Side-chain edits to a minibinder against a Bacillales core-binding domain

The site on this target, a core-binding (CB) domain-containing protein from Bacillales, posed a problem of mixed chemistry. Its helices and loops presented lysines, arginines, threonines and asparagines around scattered hydrophobic side chains, so a binder had to cover nonpolar surface while compensating the polar groups it stripped of water. All structures and binding outcomes here were computed, and none was checked by experiment.

Target sequence: MLLKFAFKDFLDDRKFKNTTQKNIRNYQTLLGEFVNYCNDHEIVTVEDITQSRVRDYLIFCQDKGNQAGTINTKLLRIRAFLNYIVECEVIKSNPAQKVKFQKTDIKIVECSDEQIRITRAE

Starting binder, 86 residues: SELLELVKELQKEGYVVYSYEVFDDDDGSEALAVAYENKNNEQDGVYLEKDKNGKYRLYFEDDVVEEFDSLKELIRAFIERVKKEQ

The predicted pose of the binder on its target:
Amino acid sequence: MLLKFAFKDFLDDRKFKNTTQKNIRNYQTLLGEFVNYCNDHEIVTVEDITQSRVRDYLIFCQDKGNQAGTINTKLLRIRAFLNYIVECEVIKSNPAQKVKFQKTDIKIVECSDEQIRITRAE
Amino acid sequence: SELLELVKELQKEGYVVYSYEVFDDDDGSEALAVAYENKNNEQDGVYLEKDKNGKYRLYFEDDVVEEFDSLKELIRAFIERVKKEQ
């Protein structure tokens, strides 16, 4: 199944399930970047997506300066997309399922909102 | 962001939080994505929103949409769900 078609189909499915426009834009931004990366690396079908290729994408994002929070959010969105493709019976298992989150030093959030905003991703 | 109260409650309940990310829009709406570890040592995620009208929405992975009039109700519902999945 062509990756670009699978991505469009996923977004249409989210719209059918009444996902908010804000959440759709978030999927389109984060997954759209992944889809473009895949096309640039000759990954053109969903069947060509492997655990190592997902990891390589996340390393690419890290090398561009993405923080661990952004990397983990991207992984969650990729997992959601590929879970949908598993549910469609196009692939048997989710290749992103075993890719691990990056650890952070998250302290108990007891700060004021102003301190929390300082730690917000840029 | 007030939405980070969900992260506080997860940590208070003994869950490991790997990361979170806050998203703001020009219209005053906010969203939060959280990566955490459930009690089965499985990696999991939650996404939640506050729209410009103060309505809160909770998403589990990508399939469940629940709406709430308050953040407190959203957090209670989320915590109850993750406890039942033990």
């Amino acid at each position: 199944m062509l990756l670009k078609f699978a991505f469009k189909d996923f977004l249409d499915d989210r719209k059918f399930k009444n996902t908010t426009q804000k959440n759709i834009r978030n999927y389109q931004t984060l997954l759209g970047e992944f889809v473009n990366y895949c096309n640039d690396h000759e990954i053109v079908t969903v069947e060509d997506i492997t655990q190592s290729r997902v990891r390589d994408y996340l390393i690419f994002c890290q090398d561009k300066g993405n923080q661990a929070g952004t990397i983990n959010t991207k992984l969650l969105r990729i997992r959601a997309f590929l879970n949908y493709i598993v549910e469609c019976e196009v692939i048997k298992s989710n290749p992103a399922q075993k890719v691990k989150f990056q650890k952070t030093d998250i302290k108990i959030v007891e700060c004021s909102d102003e301190q929390i905003r300082i730690t917000r991703a840029e | 962001s007030e939405l980070l109260e969900l992260v506080k409650e997860l940590q208070k309940e003994g869950y490991v939080v790997y990361s979170y990310e806050v998203f703001d829009d020009d219209d005053g709406s906010e969203a939060l994505a959280v990566a955490y570890e459930n009690k089965n040592n499985e990696q999991d995620g939650v996404y939640l929103e506050k729209d410009k009208n103060g309505k809160y929405r909770l998403y589990f992975e990508d399939d469940v949409v629940e709406e709430f009039d308050s953040l407190k109700e959203l957090i209670r519902a989320f915590i109850e769900r993750v406890k039942k999945e033990q």

The starting binder met the target mainly through a four-stranded sheet. Each candidate carried one or two edits to the incumbent, the best design up to that point, and was compared with it. All edits refer to binder residues.

With V7→N/E21→D, predicted affinity was much lower. On the first strand, binder E21 had hydrogen-bonded to target T70 and T73. Aspartate, one methylene shorter, bonded to the backbone of target G69 instead, and the pose shifted. N7, in the first helix, gained a contact with target I118. Lost reach at position 21 was a plausible cause, although the edits were not separated.

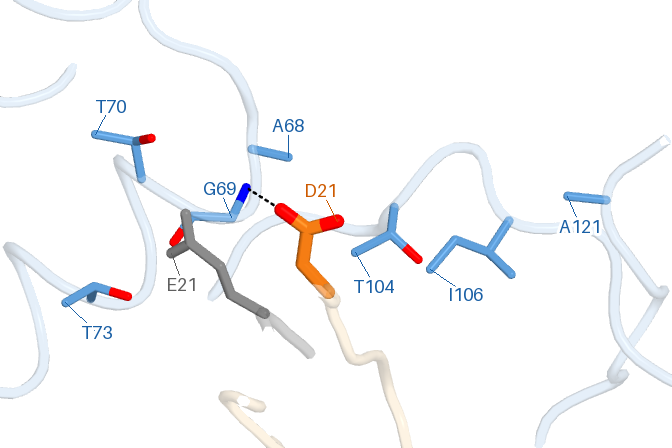
E21→D near target G69, T70 and T73, with the old side chain gray, the new one orange and target residues blue. Throughout, dashed lines are the polar contacts of just the one model drawn; some don't hold up in repeat predictions, and the text doesn't count them.

The Y18→H/E49→Y candidate ranked far lower. Binder Y18, on the first strand, had lain against target F101 and K103, while E49, on the third, had hydrogen-bonded to target T20. One edit shrank an aromatic surface and the other replaced a carboxylate with a bulky ring, but the complex could not be modelled reliably enough to show which mattered.

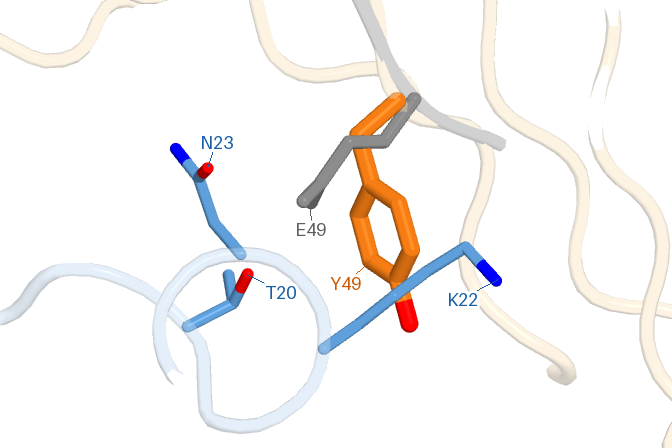
E49→Y near target T20, K22 and N23, with the variant laid onto the earlier design's pose.

K8→H/Y20→R was predicted to diminish binding sharply. Binder K8, in the first helix, had only grazed target E110, whereas Y20, on the first strand, had rested on target I106. No dependable binding geometry emerged. Arginine may have been a poor substitute for a ring against that hydrophobic side chain, though a role for H8 could not be excluded.

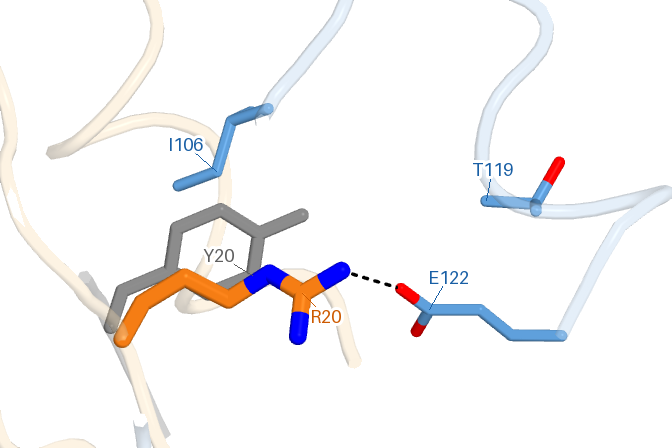
Y20→R near target I106, T119 and E122.

Q11→L/E49→D was expected to hurt considerably. In the binder's first helix, L11 turned a marginal contact into packing against target I108. D49 kept the hydrogen bond to target T20, although binder Y59 lost contact with target N23. These small changes did not explain so large a drop.

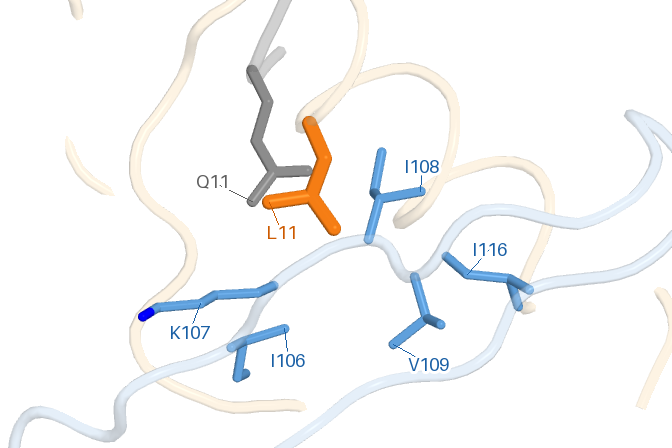
Q11→L near target I106, I108 and V109.

The A33→V/D62→A candidate ranked lower. On the second strand, binder A33 had sat against target T73, but valine met target G69 and N72 in a shifted pose. Loop residue 62, previously without a stable partner, now touched target L76 and bonded through its backbone to target Y27. Binder E21 lost its bond to target T70, and binder Y18 left target F101. The branched valine may have needed more room than the original fit allowed.

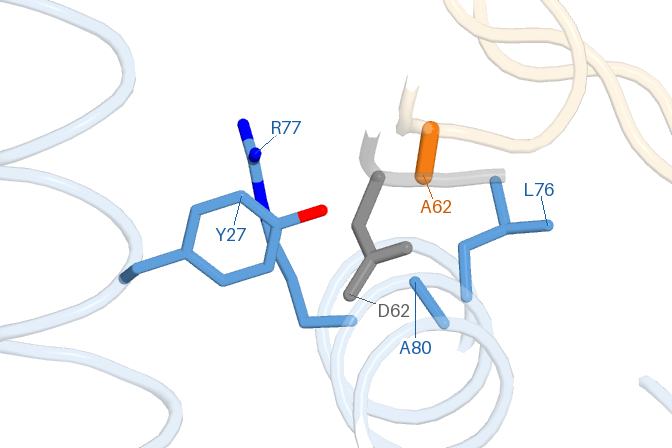
D62→A near target Y27, L76, R77 and A80, with the old binder laid onto the new pose.

A35→R alone gave much lower predicted affinity. The alanine methyl, on the binder's second strand, had packed against target F101, and with arginine there was no trustworthy model of the complex. A long, charged side chain probably fitted poorly in this close nonpolar contact.

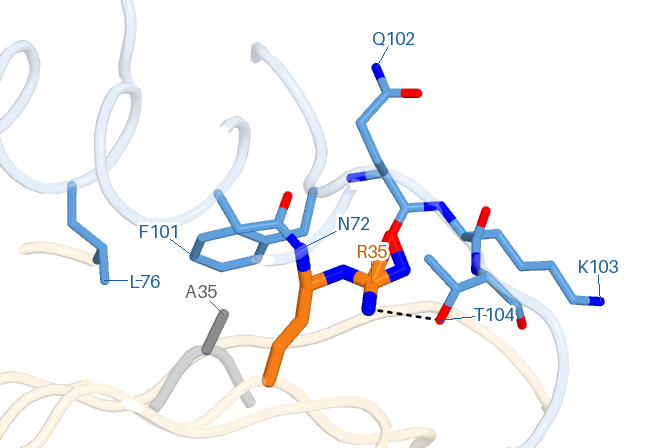
A35→R near target N72, L76 and F101.

A35→Y was also predicted to diminish binding greatly, again leaving the binder's placement uncertain. An aromatic ring might in principle have stacked on target F101. Since neutral tyrosine fared as poorly as arginine, size was the likelier problem in both cases.

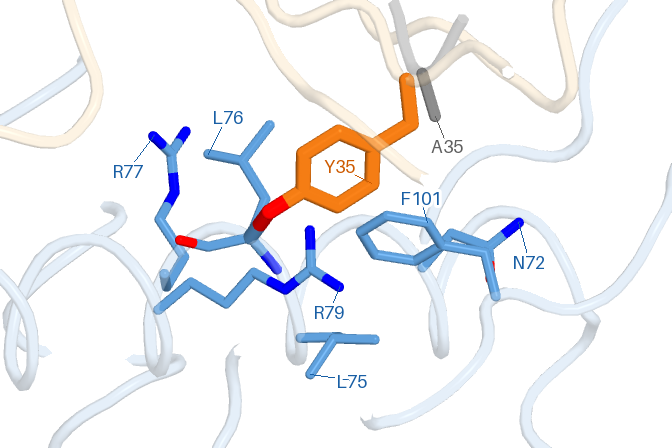
A35→Y near target L76, R79 and F101.

D44→L/L74→M ranked higher and became the incumbent. On the third strand, binder D44 had lain at the fringe of target L76 and F101; leucine stayed there and also brushed target R79. Position 74, in the second helix, made no lasting target contact in either form. Binder Y18 gained a backbone-to-backbone hydrogen bond with target T104. Removing a charge beside hydrophobic residues may have eased their burial, but neither edit was tested alone.

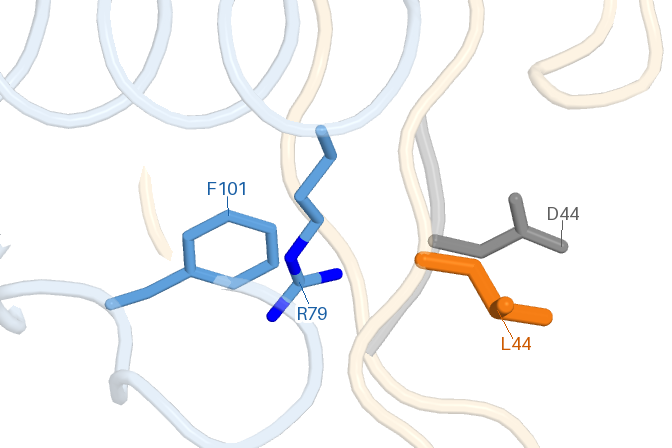
D44→L near target R79 and F101.

L44→F was expected to hurt. Phenylalanine remained only loosely in touch with target L76 and F101 and no longer brushed target R79. The larger, more rigid side chain bought no additional packing, so hydrophobicity alone did not appear sufficient here.

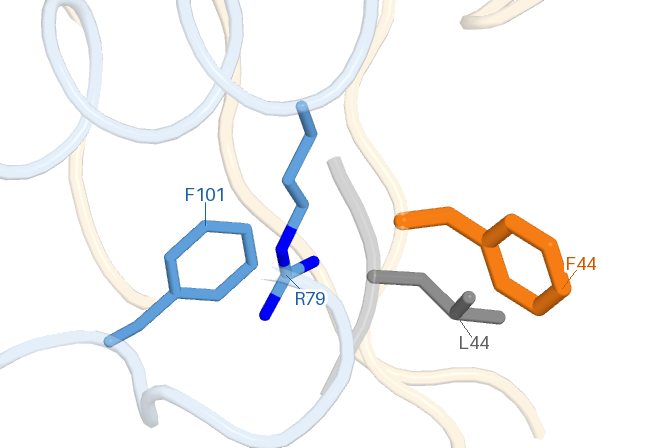
L44→F near target R79 and F101.

For S19→H/E61→M, predicted affinity fell steeply. Binder S19, on the first strand, had hydrogen-bonded to target N72; histidine bonded to target T73 instead. Loop residue 61 gave up a salt bridge with target R79 and met target N83. The pose moved, costing binder E21 its hold on target T70 and binder Y18 its backbone pairing with target T104. Crowding by the imidazole, the lost charge pair or both could have been responsible.

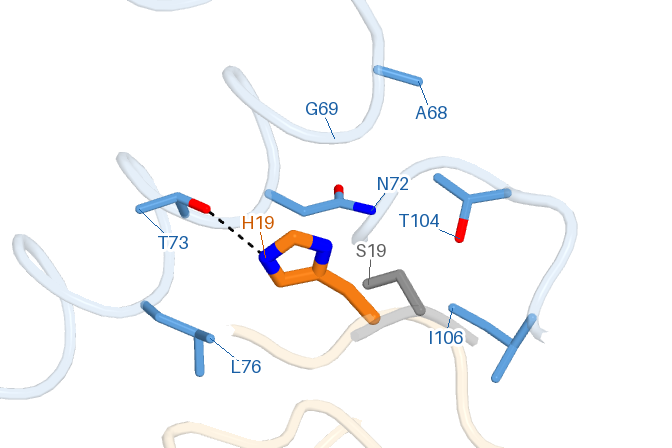
S19→H near target G69, N72 and T73.

L48→I/R57→Y was predicted to boost binding, and both edits were carried forward. Position 48, on the third strand, had no steady target partner before or after. On the fourth strand, tyrosine packed against target T20 as arginine had. Binder E49 gained contact with target K22, while binder E61 lost its salt bridge with target R79. Removing a positive charge near a basic surface may have helped, as might altered packing within the binder.

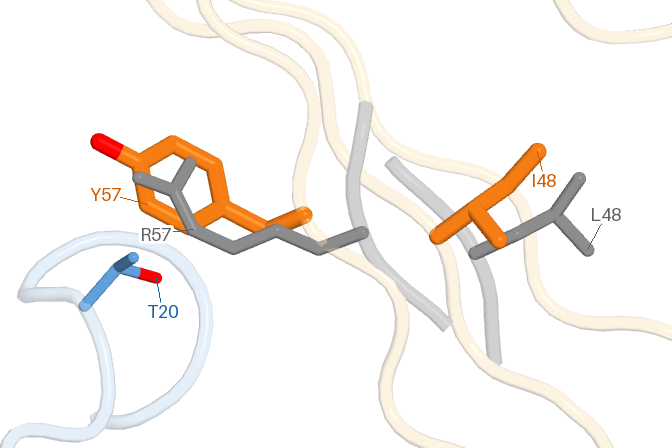
R57→Y and L48→I, shown with target T20.

Y18→I/D62→I ranked far below the new incumbent. Binder I18 retained target F101 and the backbone bond to target T104, but lost target K103. Position 62 moved from target A80 to target L76 and Y27, much as alanine had. Binder F23 and Y47 also lost their packing on target T73 and R77, respectively. Both positions had now been edited twice in lower-ranking pairs, which suggested a preference for the original residues without isolating either.

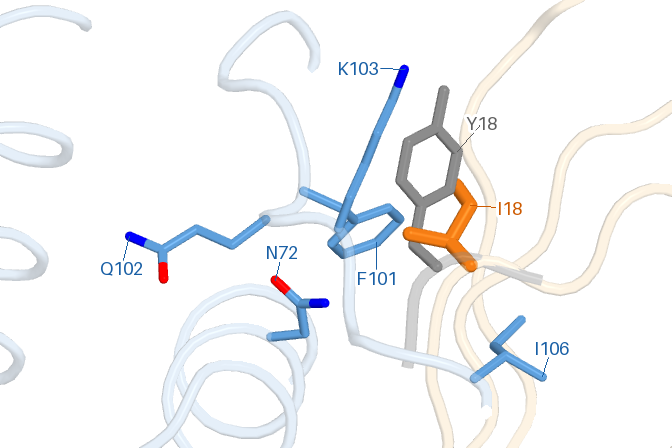
Y18→I near target N72, F101 and K103.

Q11→L/E30→V left predicted affinity about the same and was not retained. Binder L11 again packed against target I108, and position 30, on the second strand, stayed at the margin of target K22. The added hydrophobic contact brought no net gain. This result also pointed to E49→D as the likelier cause of the earlier Q11→L/E49→D loss, although the incumbent had since changed.

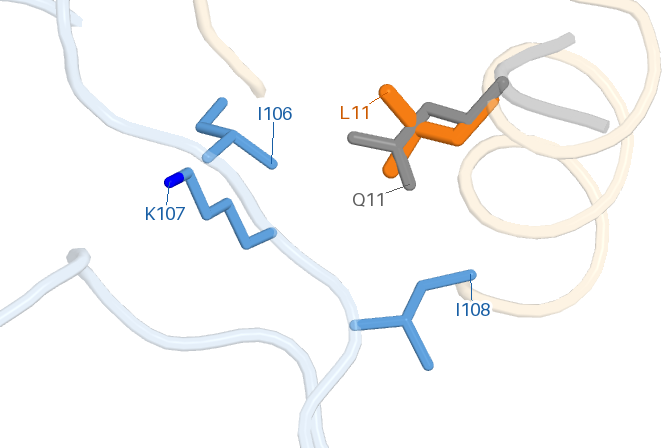
Q11→L near target I106, K107 and I108.

E49→R on its own was expected to hurt severely. Glutamate had hydrogen-bonded to target T20 and packed against target T20 and K22, whereas arginine kept only the packing on T20. The pose shifted, and binder D25 lost its salt bridge with target R25. Charge reversal beside target K22 probably contributed, but the earlier aspartate result suggested that length mattered too.

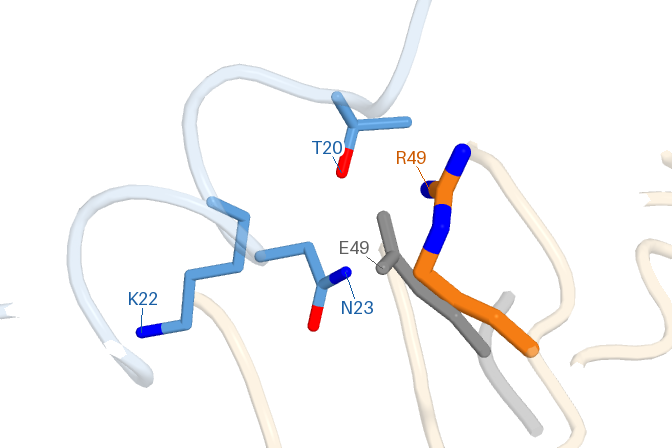
E49→R near target T20, K22 and N23.

Predicted affinity was lower with Q43→L. On the binder's third strand, leucine preserved the packing against target K100 and F101 and the backbone bond to target R79. It could not reproduce the glutamine amide's hydrogen bond to the target F101 backbone, the most likely reason for the decline.

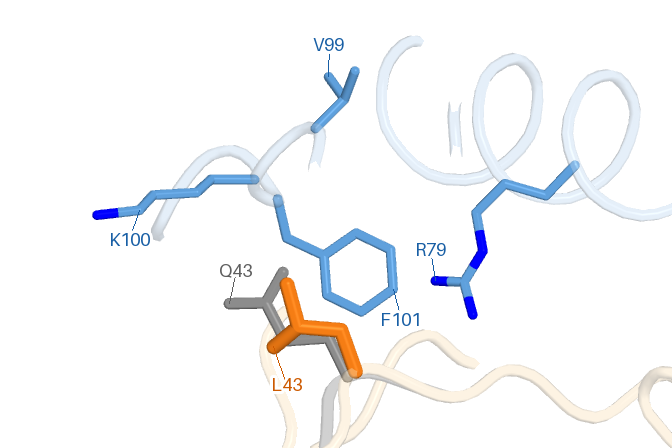
Q43→L near target R79, K100 and F101.

V65→K ranked higher and replaced the incumbent. The valine, in a binder loop, had made no consistent target contact. Lysine packed against target N18 and hydrogen-bonded to its backbone, while binder D62 gained a salt bridge with target R77 and binder F23 a backbone bond to target K22. A long, flexible donor apparently suited this edge of the site, despite the basic residues elsewhere on it.

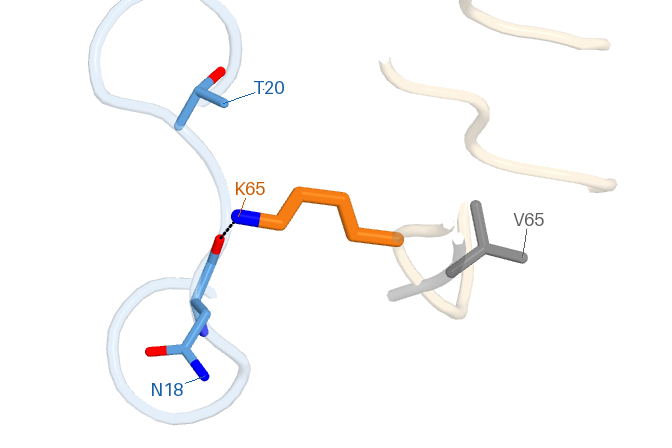
V65→K near target N18 and T20.

V34→L/E49→V was predicted to diminish binding substantially. Position 34, on the second strand, remained peripheral to target L76. Binder V49 lost the hydrogen bond to target T20 and the contact with target K22, and in the altered pose binder D62 no longer paired with target R77. The result fitted a need for glutamate at position 49, though L34 may have contributed.

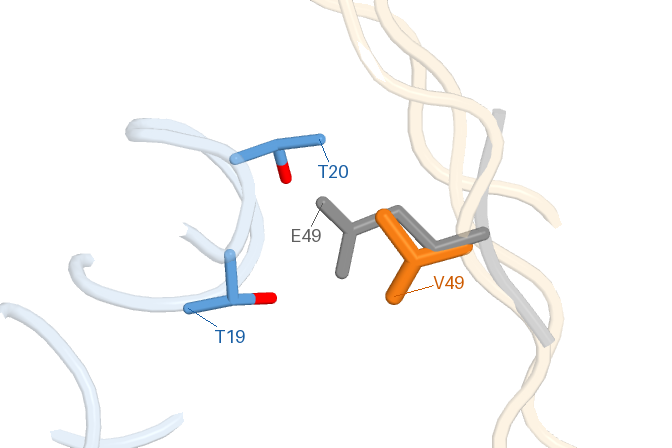
E49→V near target T19 and T20, with the old binder laid onto the new pose.

Y36→E/L44→F ranked much lower. Second-strand residue 36 only skimmed target F101 before and after, and F44 again lost the light contact with target R79. Binder Q43 traded its backbone bond to that arginine for a side-chain bond, and binder F23 lost its bond to target K22. The drop exceeded that for L44→F alone on an earlier incumbent, suggesting a further cost from E36 that the contacts did not clearly explain.

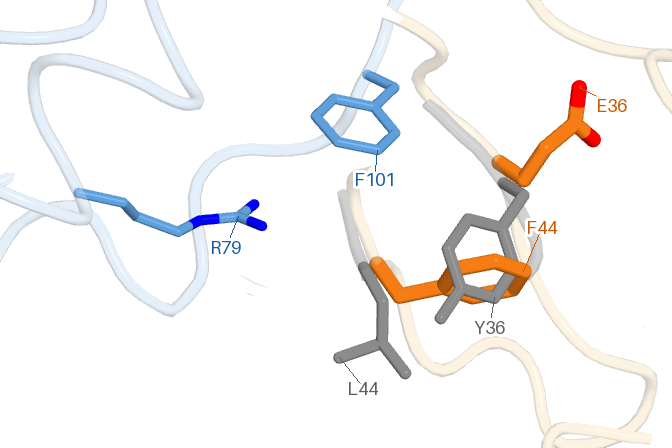
L44→F and Y36→E near target R79 and F101.

The best design overall carried D44→L/L48→I/R57→Y/V65→K/L74→M. It ranked far higher than the starting binder and had a confidently predicted interface.

Final binder: SELLELVKELQKEGYVVYSYEVFDDDDGSEALAVAYENKNNEQLGVYIEKDKNGKYYLYFEDDVKEEFDSLKEMIRAFIERVKKEQ

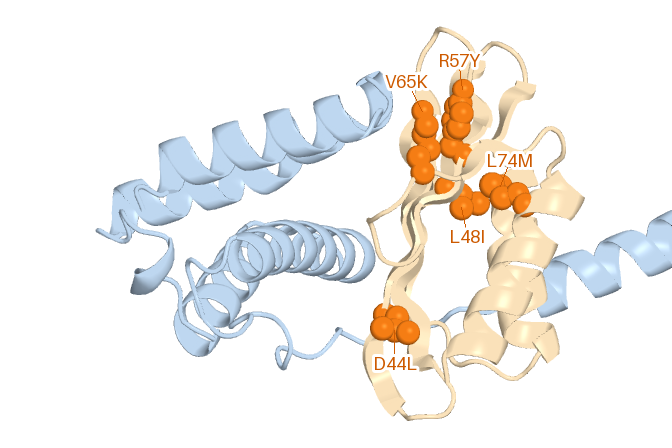
The final complex, with the target pale blue, the binder pale orange and side chains that differ from the start as orange spheres.

Taken together, the predictions favored a closely fitting sheet with well-placed polar groups. Single edits gave the clearest evidence: a small side chain at binder position 35 against target F101, a glutamine amide at 43 for that residue's backbone, leucine over phenylalanine at 44, and lysine at 65 reaching target N18. Glutamate at 49, beside target T20 and K22, was favored in every comparison, although only arginine was tested there alone.

Paired edits gave more tentative support to binder Y18 against target F101 and K103, Y20 against target I106, and Y57 against target T20. The same held for small S19 and A33 at target N72 and T73, for E21 spanning target T70 and T73, and for D62 near target R77. Binder D25, paired with target K22 and R25, and binder Y47 and Y59, around target N23, also carried the interface but were never edited. The predictions argued for avoiding bulk where the sheet lay close to the target, shortened or missing hydrogen-bonding groups, and positive charge at position 49.